Interviewer: The starting design is a 68-residue minibinder: MKKIEKVIVLGMRKLDFDSPEADSLYVKIIDSKDEEELKKVLEEALKSTKHEQLKRVIEELIELLEKQ

Its target is an archaeal death-on-curing family toxin from a type II toxin-antitoxin system: MTGIKRDVISKHAIIKINKSIGESGVFRDEGILDYVLYNVMRSRGVNRKSAILMVGIAKNHPFVDGNKRTAYESTKVFLSLHGKKLKVKNERTKLDALFRIANGTYNINDVTIWIANHTK

Folding the sequences together gives this model.
Amino acid sequence: MTGIKRDVISKHAIIKINKSIGESGVFRDEGILDYVLYNVMRSRGVNRKSAILMVGIAKNHPFVDGNKRTAYESTKVFLSLHGKKLKVKNERTKLDALFRIANGTYNINDVTIWIANHTK
Amino acid sequence: MKKIEKVIVLGMRKLDFDSPEADSLYVKIIDSKDEEELKKVLEEALKSTKHEQLKRVIEELIELLEKQ
């Protein structure tokens, strides 16, 4: 399974995810998401790609609202496309991490490790 | 449930509005080790913020912490 990682989550899928969590799917800045997906495409490693996706959405706020939850759920979908399951046992652990990601306490390297620790 | 945990639970719900200032405050709240430190964190944030929505949330959290 060392083939090209061309299974990337689409922009339309991420919009659907923002809607599915109860938000509008409306962008604050669509260019932010375009740049995040470009960086995901250019990076290597599923866990690092996942971290770029999660940080890029949670911290940079491409949507008007729901960016932390959209980041988490989009990353979960992305990992599933690569045969991995992101599984965080309790809500407090998930949200505490998302707030640290959003405020910049966790950088991309920290989030890569965090994802590796919560993925099977 | 301890007062600190009640403040964290309410903060988790009330601070999630995609504001970098609110995100940073929540991280300071969960890093607080006791009620004295938490009260100091909230009071310092109340004095420094210009964000009216955030002021309202901080006041609510302080009230919860000071409740008898």
């Amino acid at each position: 399974m060392t083939g090209i990682k061309r299974d990337v989550i689409s922009k339309h899928a991420i919009i659907k995810i923002n809607k599915s969590i109860g938000e509008s799917g409306v962008f604050r800045d669509e260019g932010i998401l375009d740049y995040v997906l470009y960086n995901v495409m250019r990076s290597r490693g599923v866990n690092r790609k996942s971290a770029i996706l999660m940080v890029g959405i949670a911290k940079n706020h491409p949507f008007v609202d729901g960016n932390k939850r959209t980041a988490y759920e989009s990353t979960k979908v992305f990992l599933s496309l690569h045969g991995k399951k992101l599984k965080v046992k309790n809500e407090r652990t998930k949200l505490d991490a998302l707030f640290r990601i959003a405020n910049g306490t966790y950088n991309i390297n920290d989030v890569t490790i965090w994802i590796a620790n919560h993925t099977k | 449930m301890k007062k600190i945990e009640k403040v964290i639970v309410l903060g988790m719900r009330k601070l999630d509005f995609d504001s970098p200032e609110a995100d940073s405050l929540y991280v300071k709240i969960i890093d607080s080790k006791d009620e004295e430190e938490l009260k100091k964190v909230l009071e310092e944030a109340l004095k420094s913020t210009k964000h009216e929505q955030l002021k309202r949330v901080i006041e609510e959290l302080i009230e919860l912490l000071e409740k008898q």

How does the binder sit?

Designer: Two helices and the loop between them meet the target. In the first helix, Glu5 and Ile8 contact target Arg92, and Met12 rests on target Leu95. The loop's Asp16 and Asp18 form salt bridges with target Lys68, as does Asp23 in the second helix. Further along, binder Tyr26, Val27, Ile30 and Asp31 cover target Asp96, Phe99 and Arg100. All structures and binding verdicts here are computed, not measured.

Interviewer: Each step mutates the best binder so far, the parent sequence. What is your verdict on I4W, V7L, G11I and R13K together: a help, a hindrance or neither?

Designer: A predicted help. Binder Arg13 has no lasting contact, whereas Lys13 forms a salt bridge with target Glu91. Binder Val9 also settles against target Glu91 and Arg92, though some contacts with target Phe99 go. The other mutated positions make no stable contact, so the new charge pair is a plausible but unisolated cause. All four mutations enter the parent sequence.

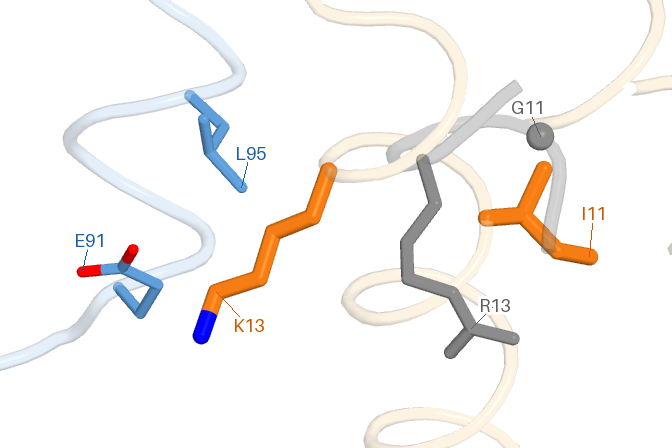
R13K and G11I near target Glu91 and Leu95, with old side chains gray, new ones orange and target residues blue. Here and below, any dashes link polar atoms that lie close in one sampled model; the text follows the consensus of the predictions, so the two can differ.

Interviewer: Hypothetically, would V9E with M12K make binding worse or better?

Designer: Much worse, by prediction, and the binder cannot be placed reliably. In the parent sequence, Val9 lies against target Glu91 and Arg92, and Met12 against target Leu95 and Phe99. Putting an acid beside a glutamate and a charge on a hydrophobic patch could each be costly.

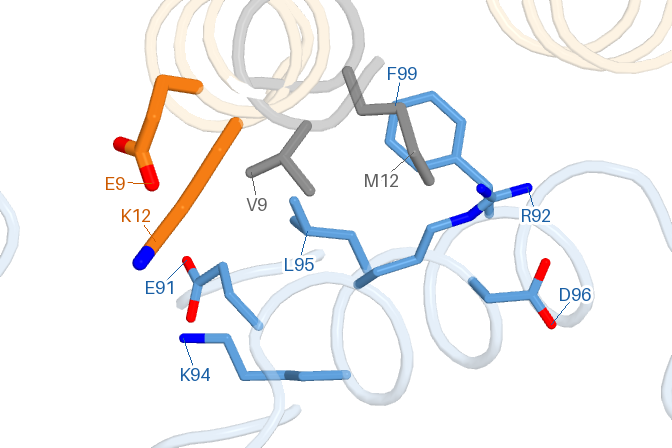
M12K and V9E overlaid on the parent's pose, with target Glu91, Arg92, Leu95 and Phe99.

Interviewer: Does E5D with I30A improve binding, or is it a liability?

Designer: It improves predicted binding, and both mutations are kept. Binder Asp5 retains the packing and salt bridge with target Arg92 on a shorter side chain. Binder Ala30, like the isoleucine, only grazes target Arg92 and Arg100, while binder Tyr26 gains contact with that Arg100. Smaller side chains may allow a closer fit, but neither mutation can be credited alone.

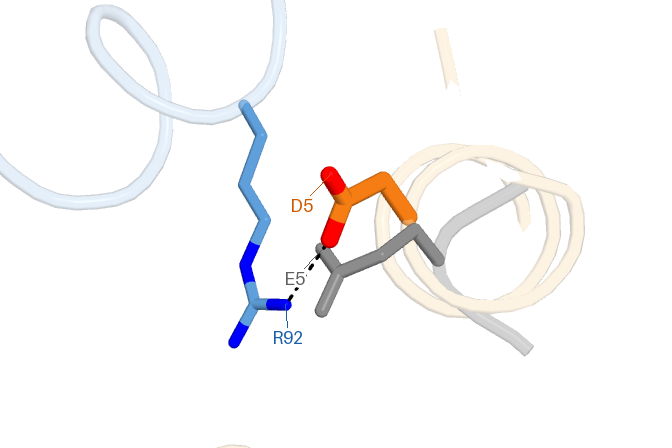
E5D beside target Arg92.

Interviewer: Would D23W hurt the binder's grip?

Designer: Yes, it is expected to weaken it greatly, leaving no trustworthy bound arrangement. Binder Asp23 pairs with target Lys68 and fits against target Ala102 and Asn103. Tryptophan removes the charge and is probably too bulky for that space.

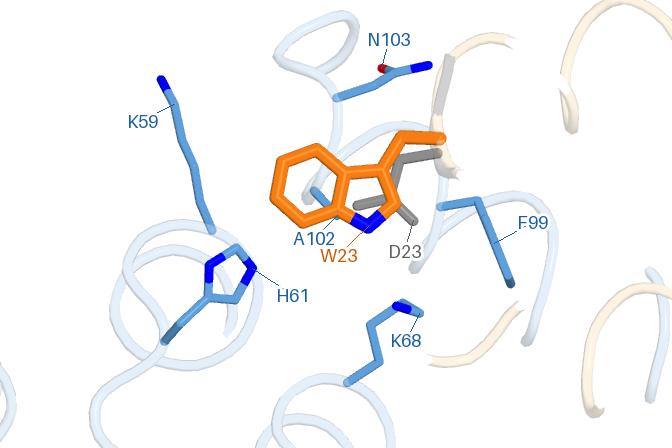
D23W among target Lys68, Phe99, Ala102 and Asn103.

Interviewer: Describe the binding consequence of D16S with D18E.

Designer: Decline, and a steep one in the prediction, with the binder's placement uncertain. In the parent sequence, Asp16 bridges target Lys68 and Arg69. Binder Asp18 pairs with that lysine too, and hydrogen-bonds to target Asn67 and the backbone of target Gly66 and Asn67. Serine gives up a charge, and the longer glutamate may upset that network.

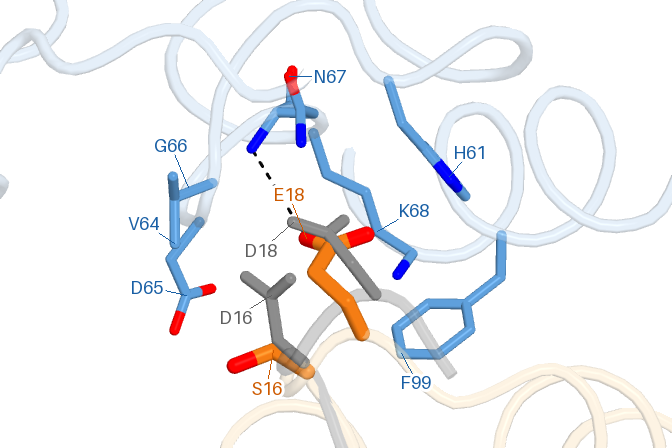
D18E and D16S with target His61, Gly66, Asn67 and Lys68.

Interviewer: What about I8M, L15H, D16W and D18G: help, hindrance or neither?

Designer: A large predicted hindrance. Binder Met8 still meets target Arg92, but His15 loses the leucine's contact with target Phe99. Binder Trp16 trades salt bridges for packing against target Lys68, Arg69, Leu95 and Leu98, and Gly18 loses the aspartate's hydrogen bonds and salt bridge. The added surface apparently cannot repay these combined losses.

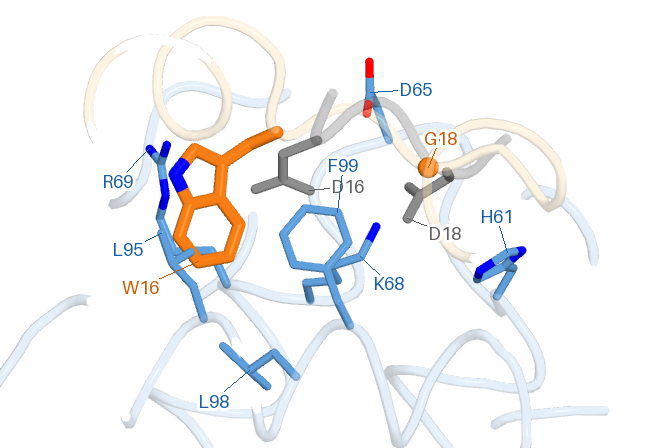
D18G and D16W with target His61, Lys68, Arg69, Leu95 and Leu98.

Interviewer: Would D23E make this a worse binder or a better one?

Designer: Worse, as modelled. Binder Glu23 keeps the salt bridge to target Lys68 and the backbone hydrogen bond with target Asn103, but its packing shifts from that asparagine to target Phe99. The contacts do not clearly explain the loss. Together with the tryptophan result, it suggests a site sized for aspartate.

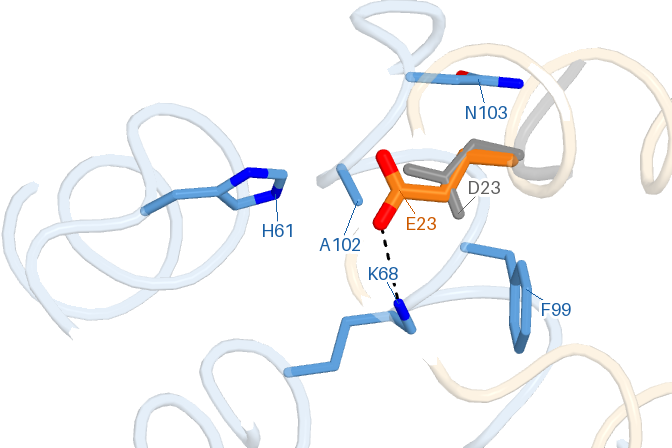
D23E with target Lys68, Phe99, Ala102 and Asn103.

Interviewer: Is I8M an improvement or a liability?

Designer: Neither; it is predicted to be about neutral. Methionine lies against target Arg92 as isoleucine does, while binder Met12 exchanges contact with target Asp96 for that arginine. The parent sequence keeps Ile8.

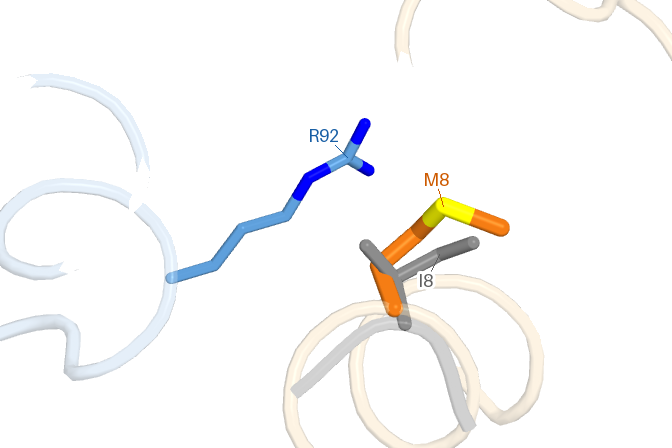
I8M beside target Arg92.

Interviewer: Would D16E with D18N loosen the binder's hold?

Designer: Yes, computed binding weakens sharply. Binder Glu16 still bridges target Arg69, but neither mutated residue pairs with target Lys68. Binder Asn18 also moves its hydrogen bonds from the backbone of target Gly66 and Asn67 to that of Phe63 and Val64. Being neutral, it avoids the like charge of target Asp65, yet the lost pairings seem to matter more.

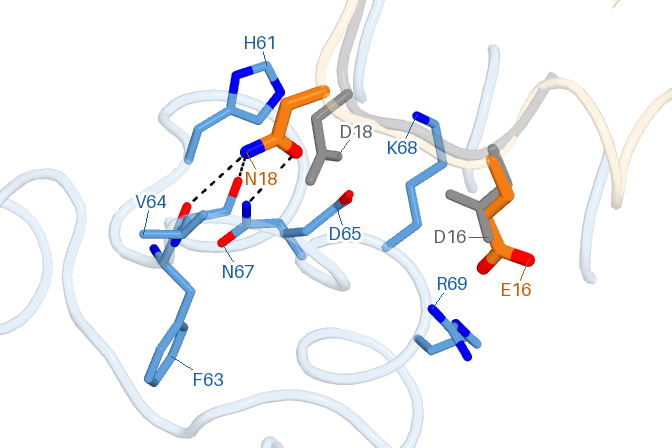
D18N and D16E with target Phe63, Val64, Asn67, Lys68 and Arg69.

Interviewer: What follows from D16W with V27Q?

Designer: Decline, the prediction says. Binder Trp16 spreads over target Lys68, Arg69, Leu95, Leu98 and Phe99 but cannot form salt bridges. Binder Gln27, like the valine, hardly reaches the target, and Tyr26 loses contact with target Arg100. Charge may be worth more than bulk at binder position 16, though the paired mutation leaves that open.

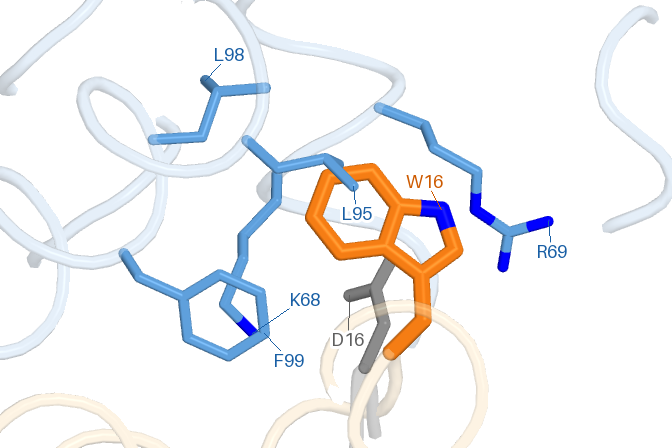
D16W with target Lys68, Arg69, Leu95, Leu98 and Phe99.

Interviewer: Could you give me your verdict on V27H?

Designer: A large predicted help, and it joins the parent sequence. Binder Val27 only brushes target Asn103. Histidine rests against target Arg100 and Thr105 and hydrogen-bonds to target Asn103 and Thr105. Elsewhere, binder Met1 picks up target Asn90. This step isolates the mutation, and the likely reason for the gain is a rigid polar ring that offers both packing and hydrogen bonds, which the flexible glutamine does not establish.

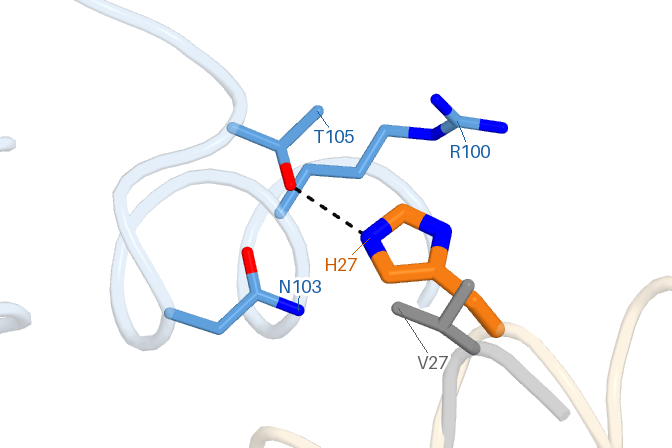
V27H with target Arg100, Asn103 and Thr105.

Interviewer: Would D5E with Y26F leave binding better or worse?

Designer: Far worse, in the model. Without the tyrosine hydroxyl, binder Phe26 cannot hydrogen-bond to target Asp96. It still lies against that residue and target Phe99, but loses target Arg100. Binder Glu5 lets go of target Arg92, and binder Met1 and His27 lose packing too. Either mutation could be responsible.

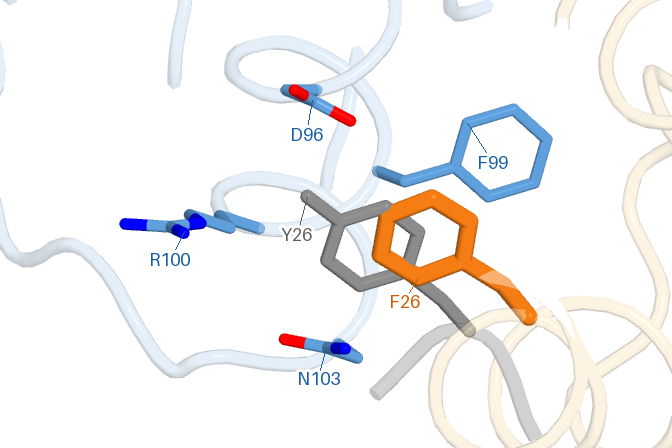
Y26F with target Asp96, Phe99 and Arg100.

Interviewer: Do W4K, V9F, Y26K and A30V improve binding, or are they a liability?

Designer: They are a severe predicted liability, and no convincing complex emerges. Binder Trp4 only skims target Arg92, but Val9 fits against target Glu91, Arg92 and Leu95, and Ala30 now has a backbone hydrogen bond with that arginine. Larger residues may crowd these spots, while Y26K removes the ring and hydroxyl and brings a positive charge near target Arg100. The causes cannot be separated.

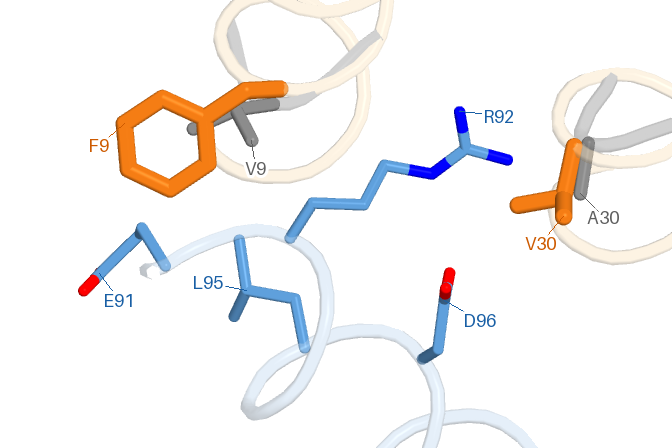
V9F and A30V overlaid on the parent's pose, with target Glu91, Arg92, Leu95 and Asp96.

Interviewer: Would K13F, L15V, D18N and D23E together hurt the grip?

Designer: Yes, expected binding falls heavily, and the binding position is unresolved. The mutations remove the charges that pair binder Lys13 with target Glu91 and binder Asp18 with target Lys68. They also shorten binder Leu15, which touches target Phe99. D23E is unfavorable alone, so several losses probably add up.

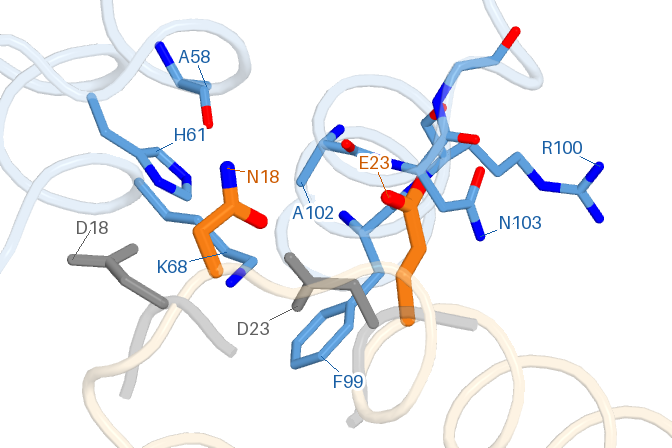
D18N and D23E overlaid on the parent's pose, with target His61, Lys68, Ala102 and Asn103.

Interviewer: Give me a verdict on D18E alone.

Designer: Decline, and a large predicted one. Binder Glu18 keeps its hydrogen bonds with target Asn67 but loses the target's Lys68 salt bridge, Gly66 backbone bond and His61 contact. It also presses against the like-charged target Asp65. Since the charge is unchanged, side-chain length appears critical here.

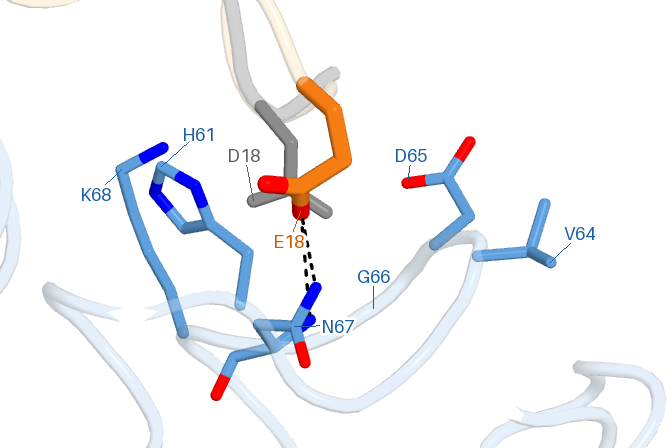
D18E with target His61, Asp65, Gly66, Asn67 and Lys68.

Interviewer: And I8M on the current parent sequence: help, hindrance or neither?

Designer: A large hindrance, as computed. Binder Met8 again meets target Arg92, and binder Met12 again shifts from target Asp96 to that arginine. The same mutation is neutral before V27H enters, and the contacts do not explain the difference.

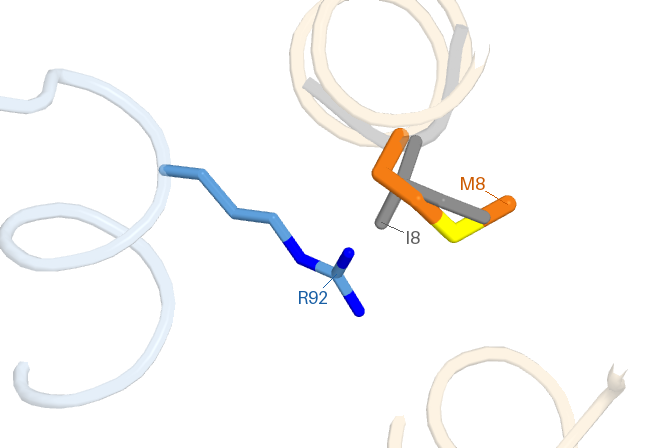
I8M next to target Arg92.

Interviewer: Which design comes out best overall?

Designer: The one carrying I4W, E5D, V7L, G11I, R13K, V27H and I30A: MKKWDKLIVLIMKKLDFDSPEADSLYHKIADSKDEEELKKVLEEALKSTKHEQLKRVIEELIELLEKQ

It is predicted to bind far better than the start, with a confidently modelled interface.

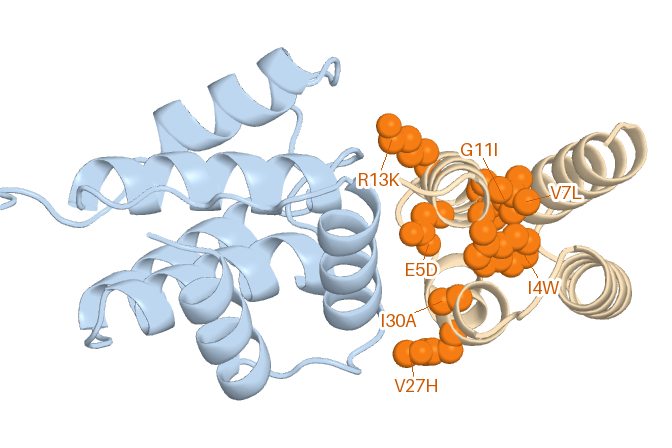
The final complex, with the target pale blue, the binder pale orange and side chains that differ from the start as orange spheres.

Interviewer: So what does this target want from a binder?

Designer: The predictions favor short acids at binder positions 16, 18 and 23, gathered around target Lys68. The evidence is firmest at 18 and 23, where even glutamate alone is harmful; position 16 only changes alongside others.

On the binder's second helix, they favor histidine at 27, the clearest single gain, reaching target Asn103 and Thr105. Tyrosine at 26 probably matters too, with its ring on target Phe99 and its hydroxyl at target Asp96.

On the first helix, the favored design pairs Asp5 with target Arg92 and Lys13 with target Glu91. Between and beside them, nonpolar Ile8, Val9, Met12 and Leu15 cover target Arg92, Leu95 and Phe99, though most of that evidence comes from combined mutations.

The predictions argue against lengthening or neutralizing the binder's aspartates, putting charges on its nonpolar face, and assuming that a mutation tolerated in one parent sequence is safe in another.